Designing a minibinder for a Streptomyces MarR family regulator

The target is a winged helix-turn-helix transcriptional regulator of the MarR family, from Streptomyces, and the sequence shown may be just one domain of it.

Target sequence: MEPGGLAAEWRPRFLRISQAMRRDTQGLAVTITQGAVLSLLRGGPRSVGELARAEGIRPPSMTQIINRMVELGWVARSGPAVRGSHVEITELGNKVWADVTRERVALLAERMDALSDGDRRTLRAALPVLDKLFGPPIS

Starting binder, 75 residues: MSEKDQKYFLKRVDEIDRETEKFFKGGVTEKAYRKAKRAIRRIIREAAKRNPRFGLYKDYFLQLLKFRYRRLRRQ

In silico complex, binder last:
Amino acid sequence: MEPGGLAAEWRPRFLRISQAMRRDTQGLAVTITQGAVLSLLRGGPRSVGELARAEGIRPPSMTQIINRMVELGWVARSGPAVRGSHVEITELGNKVWADVTRERVALLAERMDALSDGDRRTLRAALPVLDKLFGPPIS
Amino acid sequence: MSEKDQKYFLKRVDEIDRETEKFFKGGVTEKAYRKAKRAIRRIIREAAKRNPRFGLYKDYFLQLLKFRYRRLRRQ
């Protein structure tokens, strides 16, 4: 099968997955972007610029998000403010990350309960292929 | 937020976790949910006396509890 044909088959499925994830997590107190920031910071401190690039949003928008997360105590700024201080996750931020991650995994597990063992094996076998397409998983 | 305040609040978060686990252990009922909500409000109210910033977490924990309750009721 040519790559273009497979891509055409993938696009509507990706849209369905995105819709389902958004619907399943509706009402969680942590936004998708906030969760992604916490996940990135579990790997160590990052500048606002690095976070903005990773999330594909403009730095002023990321600054607003980080300011809110600092107010909540989930992250802290370190280093000199003039040179673009680094942002690091706090112990409370790690707890928030763990709570939300547990709920998100539990929801996905509920969907997987309907699958056969064969279906689950197929999904597991696909994980390395997804890593080739999109890069290593984010914590 | 100071290191001392953060350690204090983490203990209160642990208390919230324990109370919600306790109430749901006997069954995921509307009564247990209401008891868990009351516990969250009480613990956050006390924490906010120490530092008003902790009051910001009331909605966070209530939303997280509501989400968990709805999920567990479906099972």

The target site combines a loop (Gln26 to Val30), a patch around Leu72 and Trp74, and a helical face from Glu91 to Glu110 that mixes hydrophobic and charged residues. The binder approaches with helices 1 and 3. All structures and effects described here are model predictions, untested by experiment. Every mutation is in the binder, and each trial is compared with the parent sequence, the best design up to that point.

Trial 1. We begin with p.Gln6Ile, p.Arg53Lys and p.Phe67His. Gln6 grazes the target near Thr90, Arg53 brushes target Glu71, and Phe67 lies against target Asp24, Thr25, Leu28, Glu103 and Leu107. Predicted affinity increases, and this becomes the parent sequence. Ile6 rests on target Thr90, while Lys53 remains peripheral. His67 keeps touching both leucines and hydrogen bonds to Glu103 and the Asp24 backbone. Imidazole plausibly suits this partly polar spot, though the three mutations share the credit.

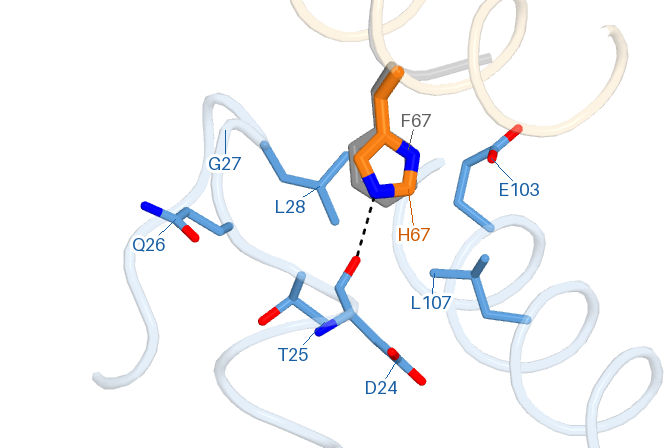
The p.Phe67His mutation near target Asp24, Leu28 and Glu103, with the old side chain gray, the new one orange and target residues blue. Each close-up shows one of several predicted models, with close polar atoms joined by dashes; some don't hold up in repeat predictions, and the text doesn't count them.

Trial 2. Next come p.Ile6Leu and p.Tyr60Ile. Ile6 touches target Thr90; Tyr60, in helix 3, contacts target Ala29 and Val96 and hydrogen bonds to Asp99. The modelled interaction gets much weaker. Leu6 shifts to target Leu92, and Ile60 retains only Ala29. Losing the ring's reach and its polar group is a likely cause.

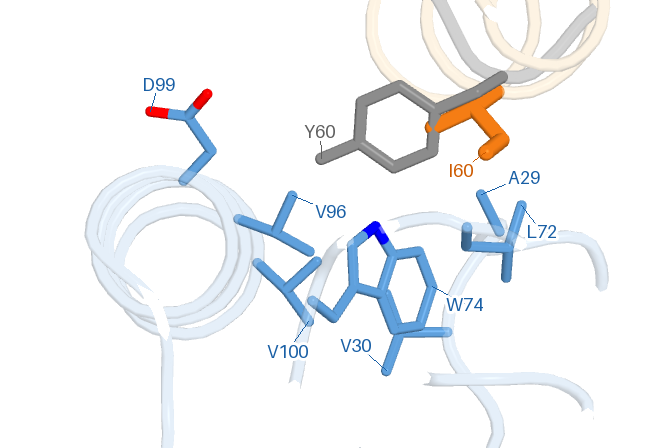
The p.Tyr60Ile mutation with target Ala29, Val96 and Asp99.

Trial 3. The single mutation p.Tyr57Asn replaces a helix 3 ring that lies on target Trp74 and Leu92 and hydrogen bonds to Trp74 and the Leu72 backbone. The result is a large predicted gain, and Asn57 is carried forward. It keeps both hydrogen bonds without the ring's packing. A compact amide may satisfy these partners while letting the helix settle more comfortably.

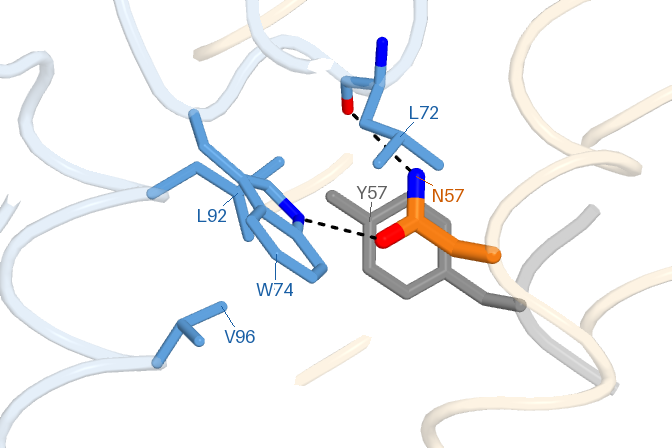
The p.Tyr57Asn mutation with target Leu72, Trp74 and Leu92.

Trial 4. This trial combines p.Tyr60Asn, p.Arg68Lys and p.Arg74Trp. Tyr60 now covers target Ala29, Val30, Trp74 and Val96, while binder Arg68 and Arg74 form salt bridges with target Glu103 and Glu110, respectively. Predicted affinity is lower. Asn60 reaches only target Trp74, Lys68 touches Glu103 without the salt bridge, and the new tryptophan finds no stable partner. Reduced packing and lost charge pairing could both contribute.

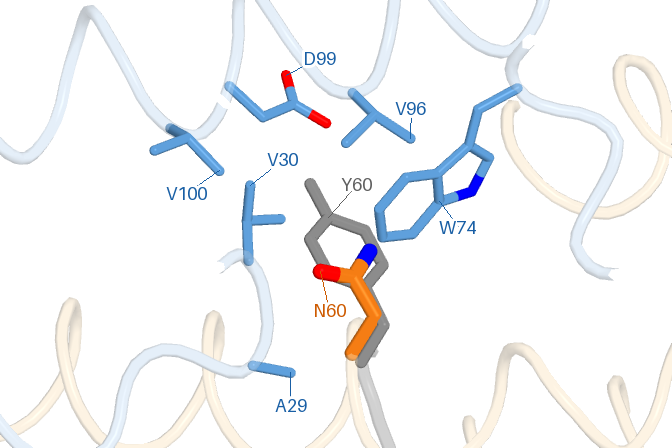
The p.Tyr60Asn mutation with target Ala29, Val30, Trp74 and Val96.

Trial 5. In helix 1, p.Leu10Gly removes a side chain that rests on target Glu91 and Leu92. The modelled interaction gets weaker. Gly10 makes no lasting contact, and binder His67 loses its bond to the target Asp24 backbone. Glycine probably leaves hydrophobic surface uncovered and may also loosen the helix.

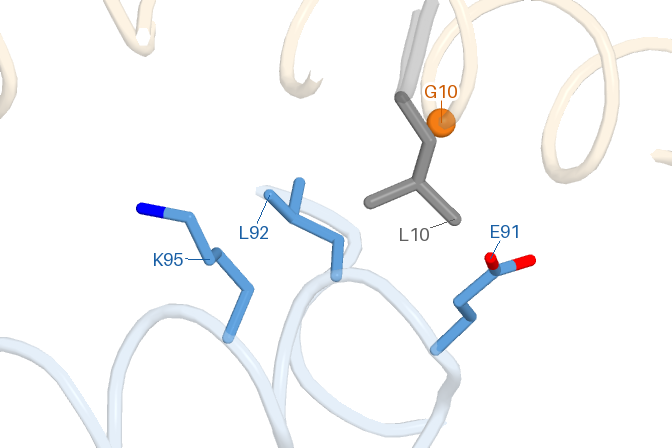
The p.Leu10Gly mutation with target Glu91, Leu92 and Lys95.

Trial 6. Here p.Asn57Tyr, p.Tyr60Asp and p.Arg71Val are made together. Asn57 bonds to target Leu72 and Trp74, Tyr60 covers the patch around target Val96, and Arg71 pairs with target Glu103 while lying along Ala106, Leu107 and Glu110. There is a large predicted loss, and the binder cannot be placed reliably. Restoring Tyr57 undoes an earlier gain; adding an acid near target Asp99 and removing a salt bridge may compound the cost.

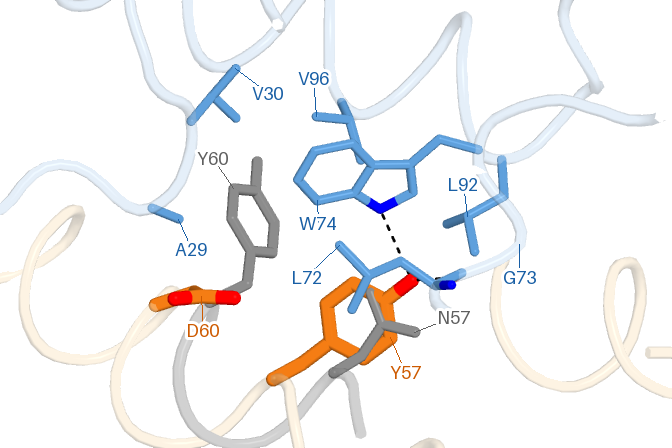
The p.Tyr60Asp and p.Asn57Tyr mutations with target Ala29, Leu72, Trp74 and Val96.

Trial 7. The mutations p.Tyr60His and p.Gln63Lys alter neighboring turns of helix 3. Tyr60 sits on target Ala29, Val30, Trp74 and Val96, and Gln63 on Ala29. Predicted affinity is higher, so both enter the parent sequence. His60 contacts target Val96 and hydrogen bonds to Asp99, while Lys63 extends along Gly27, Leu28 and Ala29. The pair seems to divide the work between the target's helix and loop, but their contributions cannot be separated.

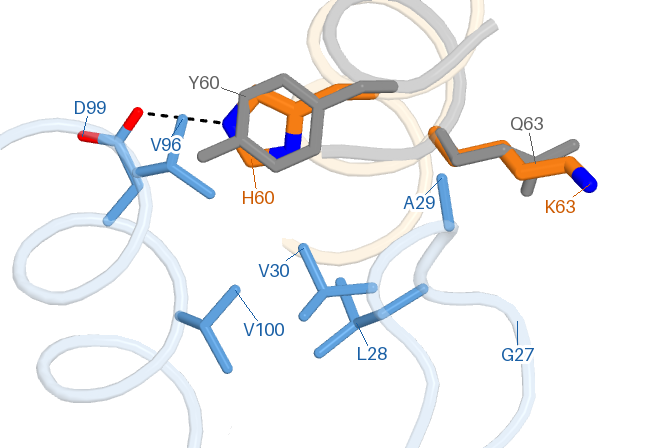
The p.Tyr60His and p.Gln63Lys mutations with target Gly27, Leu28, Ala29, Val96 and Asp99.

Trial 8. Consider p.Leu56Ile with p.Arg74Glu. Leu56 leans on target Glu71, and binder Arg74 pairs with target Glu110. Predicted affinity decreases. Ile56 adds contact with target Leu72, but Glu74 has no stable partner, and binder Arg71 takes up the bridge to Glu110. Putting a negative charge near that glutamate is the likelier problem.

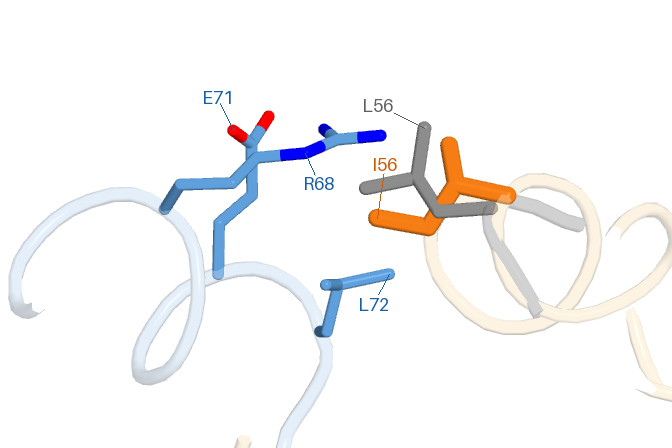
The p.Leu56Ile mutation with target Arg68, Glu71 and Leu72.

Trial 9. On its own, p.His67Ser changes the residue that touches target Leu28 and Leu107 and bonds to Glu103 and the Asp24 backbone. Predicted affinity falls sharply, and no dependable arrangement of the complex emerges. Serine can hydrogen bond, but is presumably too small to fill this space.

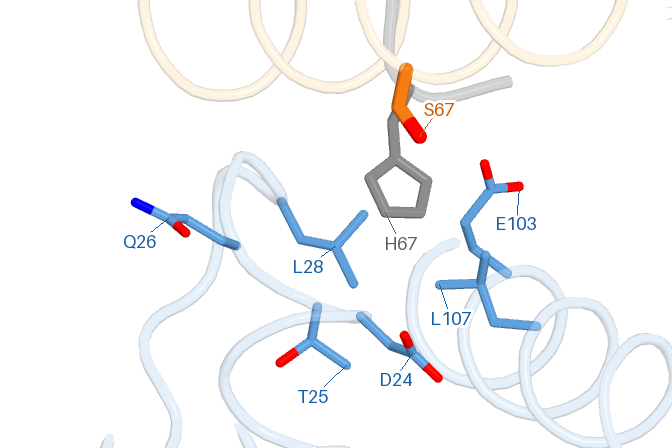
The p.His67Ser mutation with target Asp24, Leu28, Glu103 and Leu107.

Trial 10. Now p.Lys4Ala accompanies p.His67Val. Lys4 has no regular target partner, whereas His67 has the packing and hydrogen bonds just described. The modelled interaction is essentially unchanged, and the parent sequence stays. Ala4 remains out of contact, and Val67 nestles against target Gly27 and Leu28. Read beside serine, this suggests that nonpolar contact with the loop can stand in for histidine's hydrogen bonds.

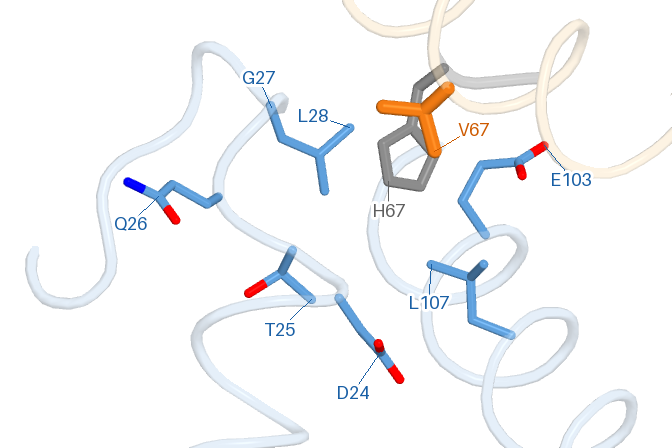
The p.His67Val mutation with target Gly27, Leu28 and Glu103.

Trial 11. Helix 3 receives p.Asp59His, p.His60Trp and p.Arg68Leu. Asp59 skims target Ala29, His60 engages target Val96 and Asp99, and binder Arg68 lies against target Glu103. A large predicted loss follows, with the binder's position left uncertain. Tryptophan may crowd the interface, and leucine removes a positive charge beside an acid, but neither explanation is tested separately.

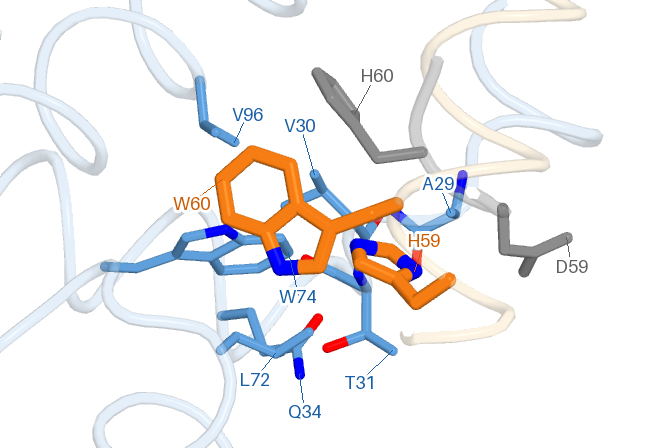
The p.His60Trp and p.Asp59His mutations near target Ala29, Trp74 and Val96, with the variant laid onto the parent's pose.

Trial 12. With p.Leu10Met, we return to the leucine that now touches target Glu91, Leu92 and Lys95. Predicted affinity stays about level, and Leu10 is retained. Methionine meets the same residues, so a flexible hydrophobic chain of similar size apparently does the same job.

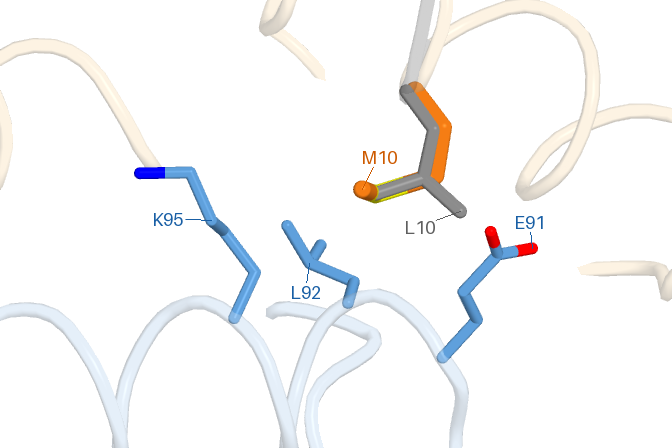
The p.Leu10Met mutation with target Glu91, Leu92 and Lys95.

Trial 13. The mutations are p.Val13Leu, p.Asn57Ser and p.Arg71Ile. Val13 touches target Lys95, Asn57 bonds to target Leu72 and Trp74, and Arg71 bridges to target Glu103 while stretching toward Glu110. The modelled interaction gets far weaker. Leu13 keeps Lys95, but Ser57 loses its hold and Ile71 only grazes Glu110. Both replacements are probably too short for their partners, and isoleucine also lacks the charge.

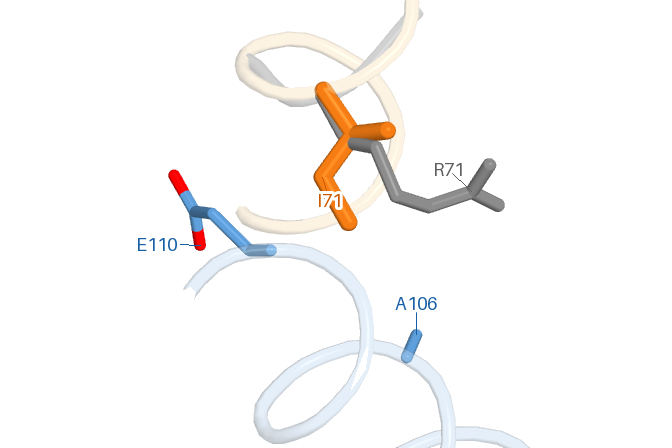
The p.Arg71Ile mutation near target Ala106 and Glu110, with the old binder laid onto the new pose.

Trial 14. Here p.Val13Leu joins the reversions p.His60Tyr and p.His67Phe. Val13 contacts target Lys95, His60 bonds to target Asp99, and His67 to target Asp24 and Glu103. The outcome is a predicted loss. Leu13 still meets Lys95, and Tyr60 packs broadly while keeping the Asp99 bond. Phe67 packs without hydrogen bonds, and binder Lys63 loses target Gly27 and Leu28. The larger rings may displace the lysine, though Leu13 could also matter.

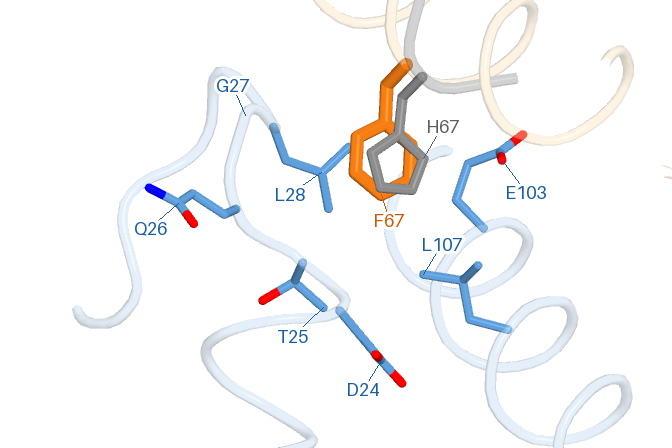
The p.His67Phe mutation with target Asp24, Gly27, Leu28 and Glu103.

Trial 15. We pair p.Leu10Ile with p.Leu64His. Leu10 lies on target Glu91, Leu92 and Lys95, and Leu64 against target Asp99. Predicted affinity is much lower, and the model settles on no trustworthy complex. Without new contacts to inspect, the cause is open: isoleucine's branching may fit poorly, or histidine may disrupt the packing around position 64.

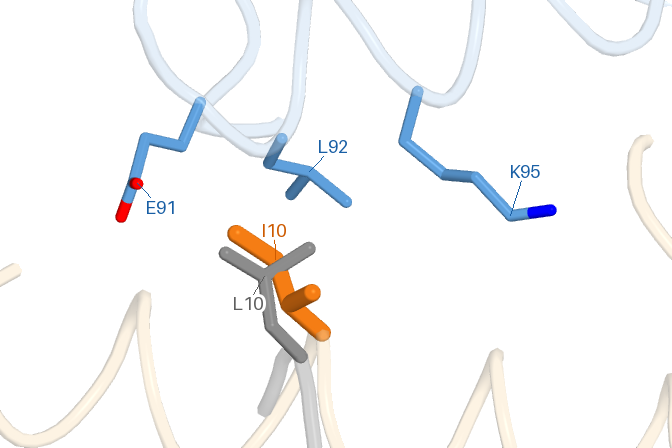
The p.Leu10Ile mutation near target Glu91, Leu92 and Lys95, with the variant laid onto the parent's pose.

Trial 16. This variant carries p.Leu56Phe, p.His60Met and p.Arg68Asn. Leu56 touches target Glu71, His60 meets target Val96 and Asp99, and binder Arg68 contacts target Glu103. Predicted affinity decreases steeply. Phe56 stays on Glu71, Met60 packs against target Ala29, Trp74 and Val96 without bonding to Asp99, and Asn68 scarcely reaches Glu103. Leaving these target acids less well partnered may explain the drop.

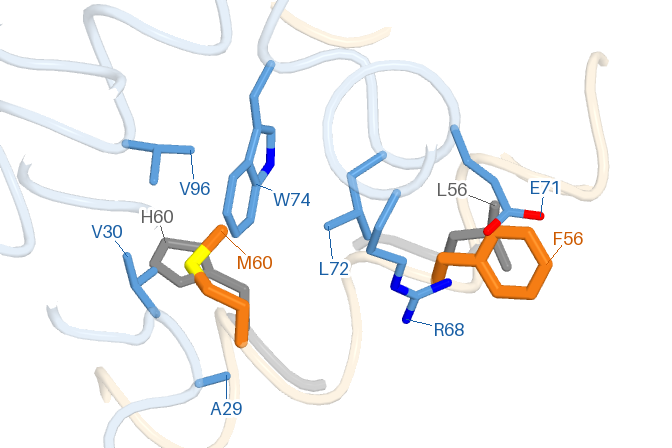
The p.His60Met and p.Leu56Phe mutations with target Ala29, Glu71, Trp74 and Val96.

Trial 17. Take p.Leu10Phe, p.Asp17Tyr and p.Leu56Asn. Leu10 covers target Glu91, Leu92 and Lys95, Asp17 forms a salt bridge with Lys95, and Leu56 rests on target Glu71. The modelled interaction gets much weaker. Phe10 misses Leu92, and Asn56 makes only glancing contacts. Tyr17 packs on Lys95 and bonds to target Asp99, while binder Asp14 takes over the salt bridge. Binder Ile6 and Val13 also lose target contacts, suggesting that the bulky rings unseat helix 1.

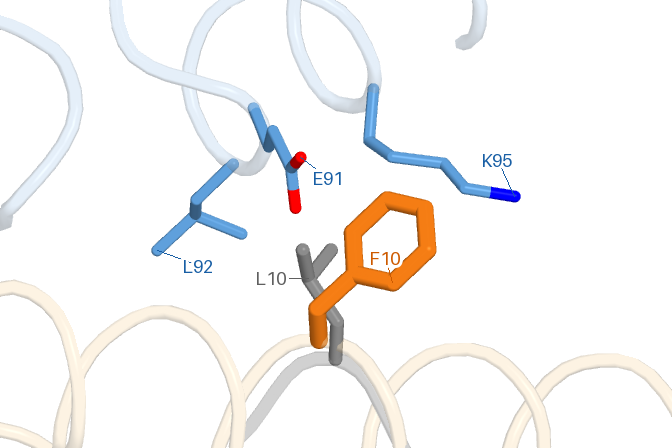
The p.Leu10Phe mutation with target Glu91, Leu92 and Lys95.

The best design overall comes from trial 7 and carries p.Gln6Ile, p.Arg53Lys, p.Tyr57Asn, p.Tyr60His, p.Gln63Lys and p.Phe67His. Its predicted affinity is far higher than the starting binder's, and its interface is modelled with confidence.

Final sequence: MSEKDIKYFLKRVDEIDRETEKFFKGGVTEKAYRKAKRAIRRIIREAAKRNPKFGLNKDHFLKLLKHRYRRLRRQ

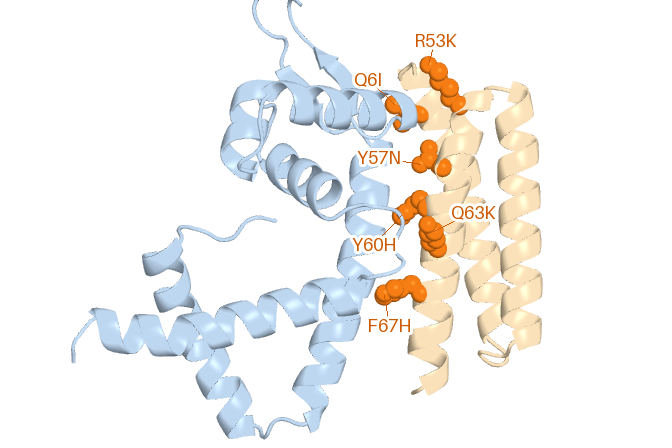
The whole final complex, with the target pale blue, the binder pale orange and side chains that differ from the start as orange spheres.

What does this target want? On binder helix 3, the predictions favor a compact asparagine at 57, bonding to target Trp74 and the Leu72 backbone. They favor histidine at 60, facing target Val96 and Asp99, together with lysine at 63 along the target loop. Position 67 needs enough bulk to meet target Leu28, which histidine or valine supplies. The best design also keeps leucines at 56 and 64, and arginines at 68, 71 and 74 facing target Glu103 and Glu110. On helix 1, the predictions favor leucine or methionine at 10 against target Leu92, with Val13 and Asp17 retained beside target Lys95.

The clearest things to avoid, each predicted from a single change, are glycine at 10, tyrosine at 57 and serine at 67. Combined mutations suggest, less firmly, avoiding large rings at 10, purely hydrophobic or acidic residues at 60, and the removal of positive charge opposite the target's glutamates.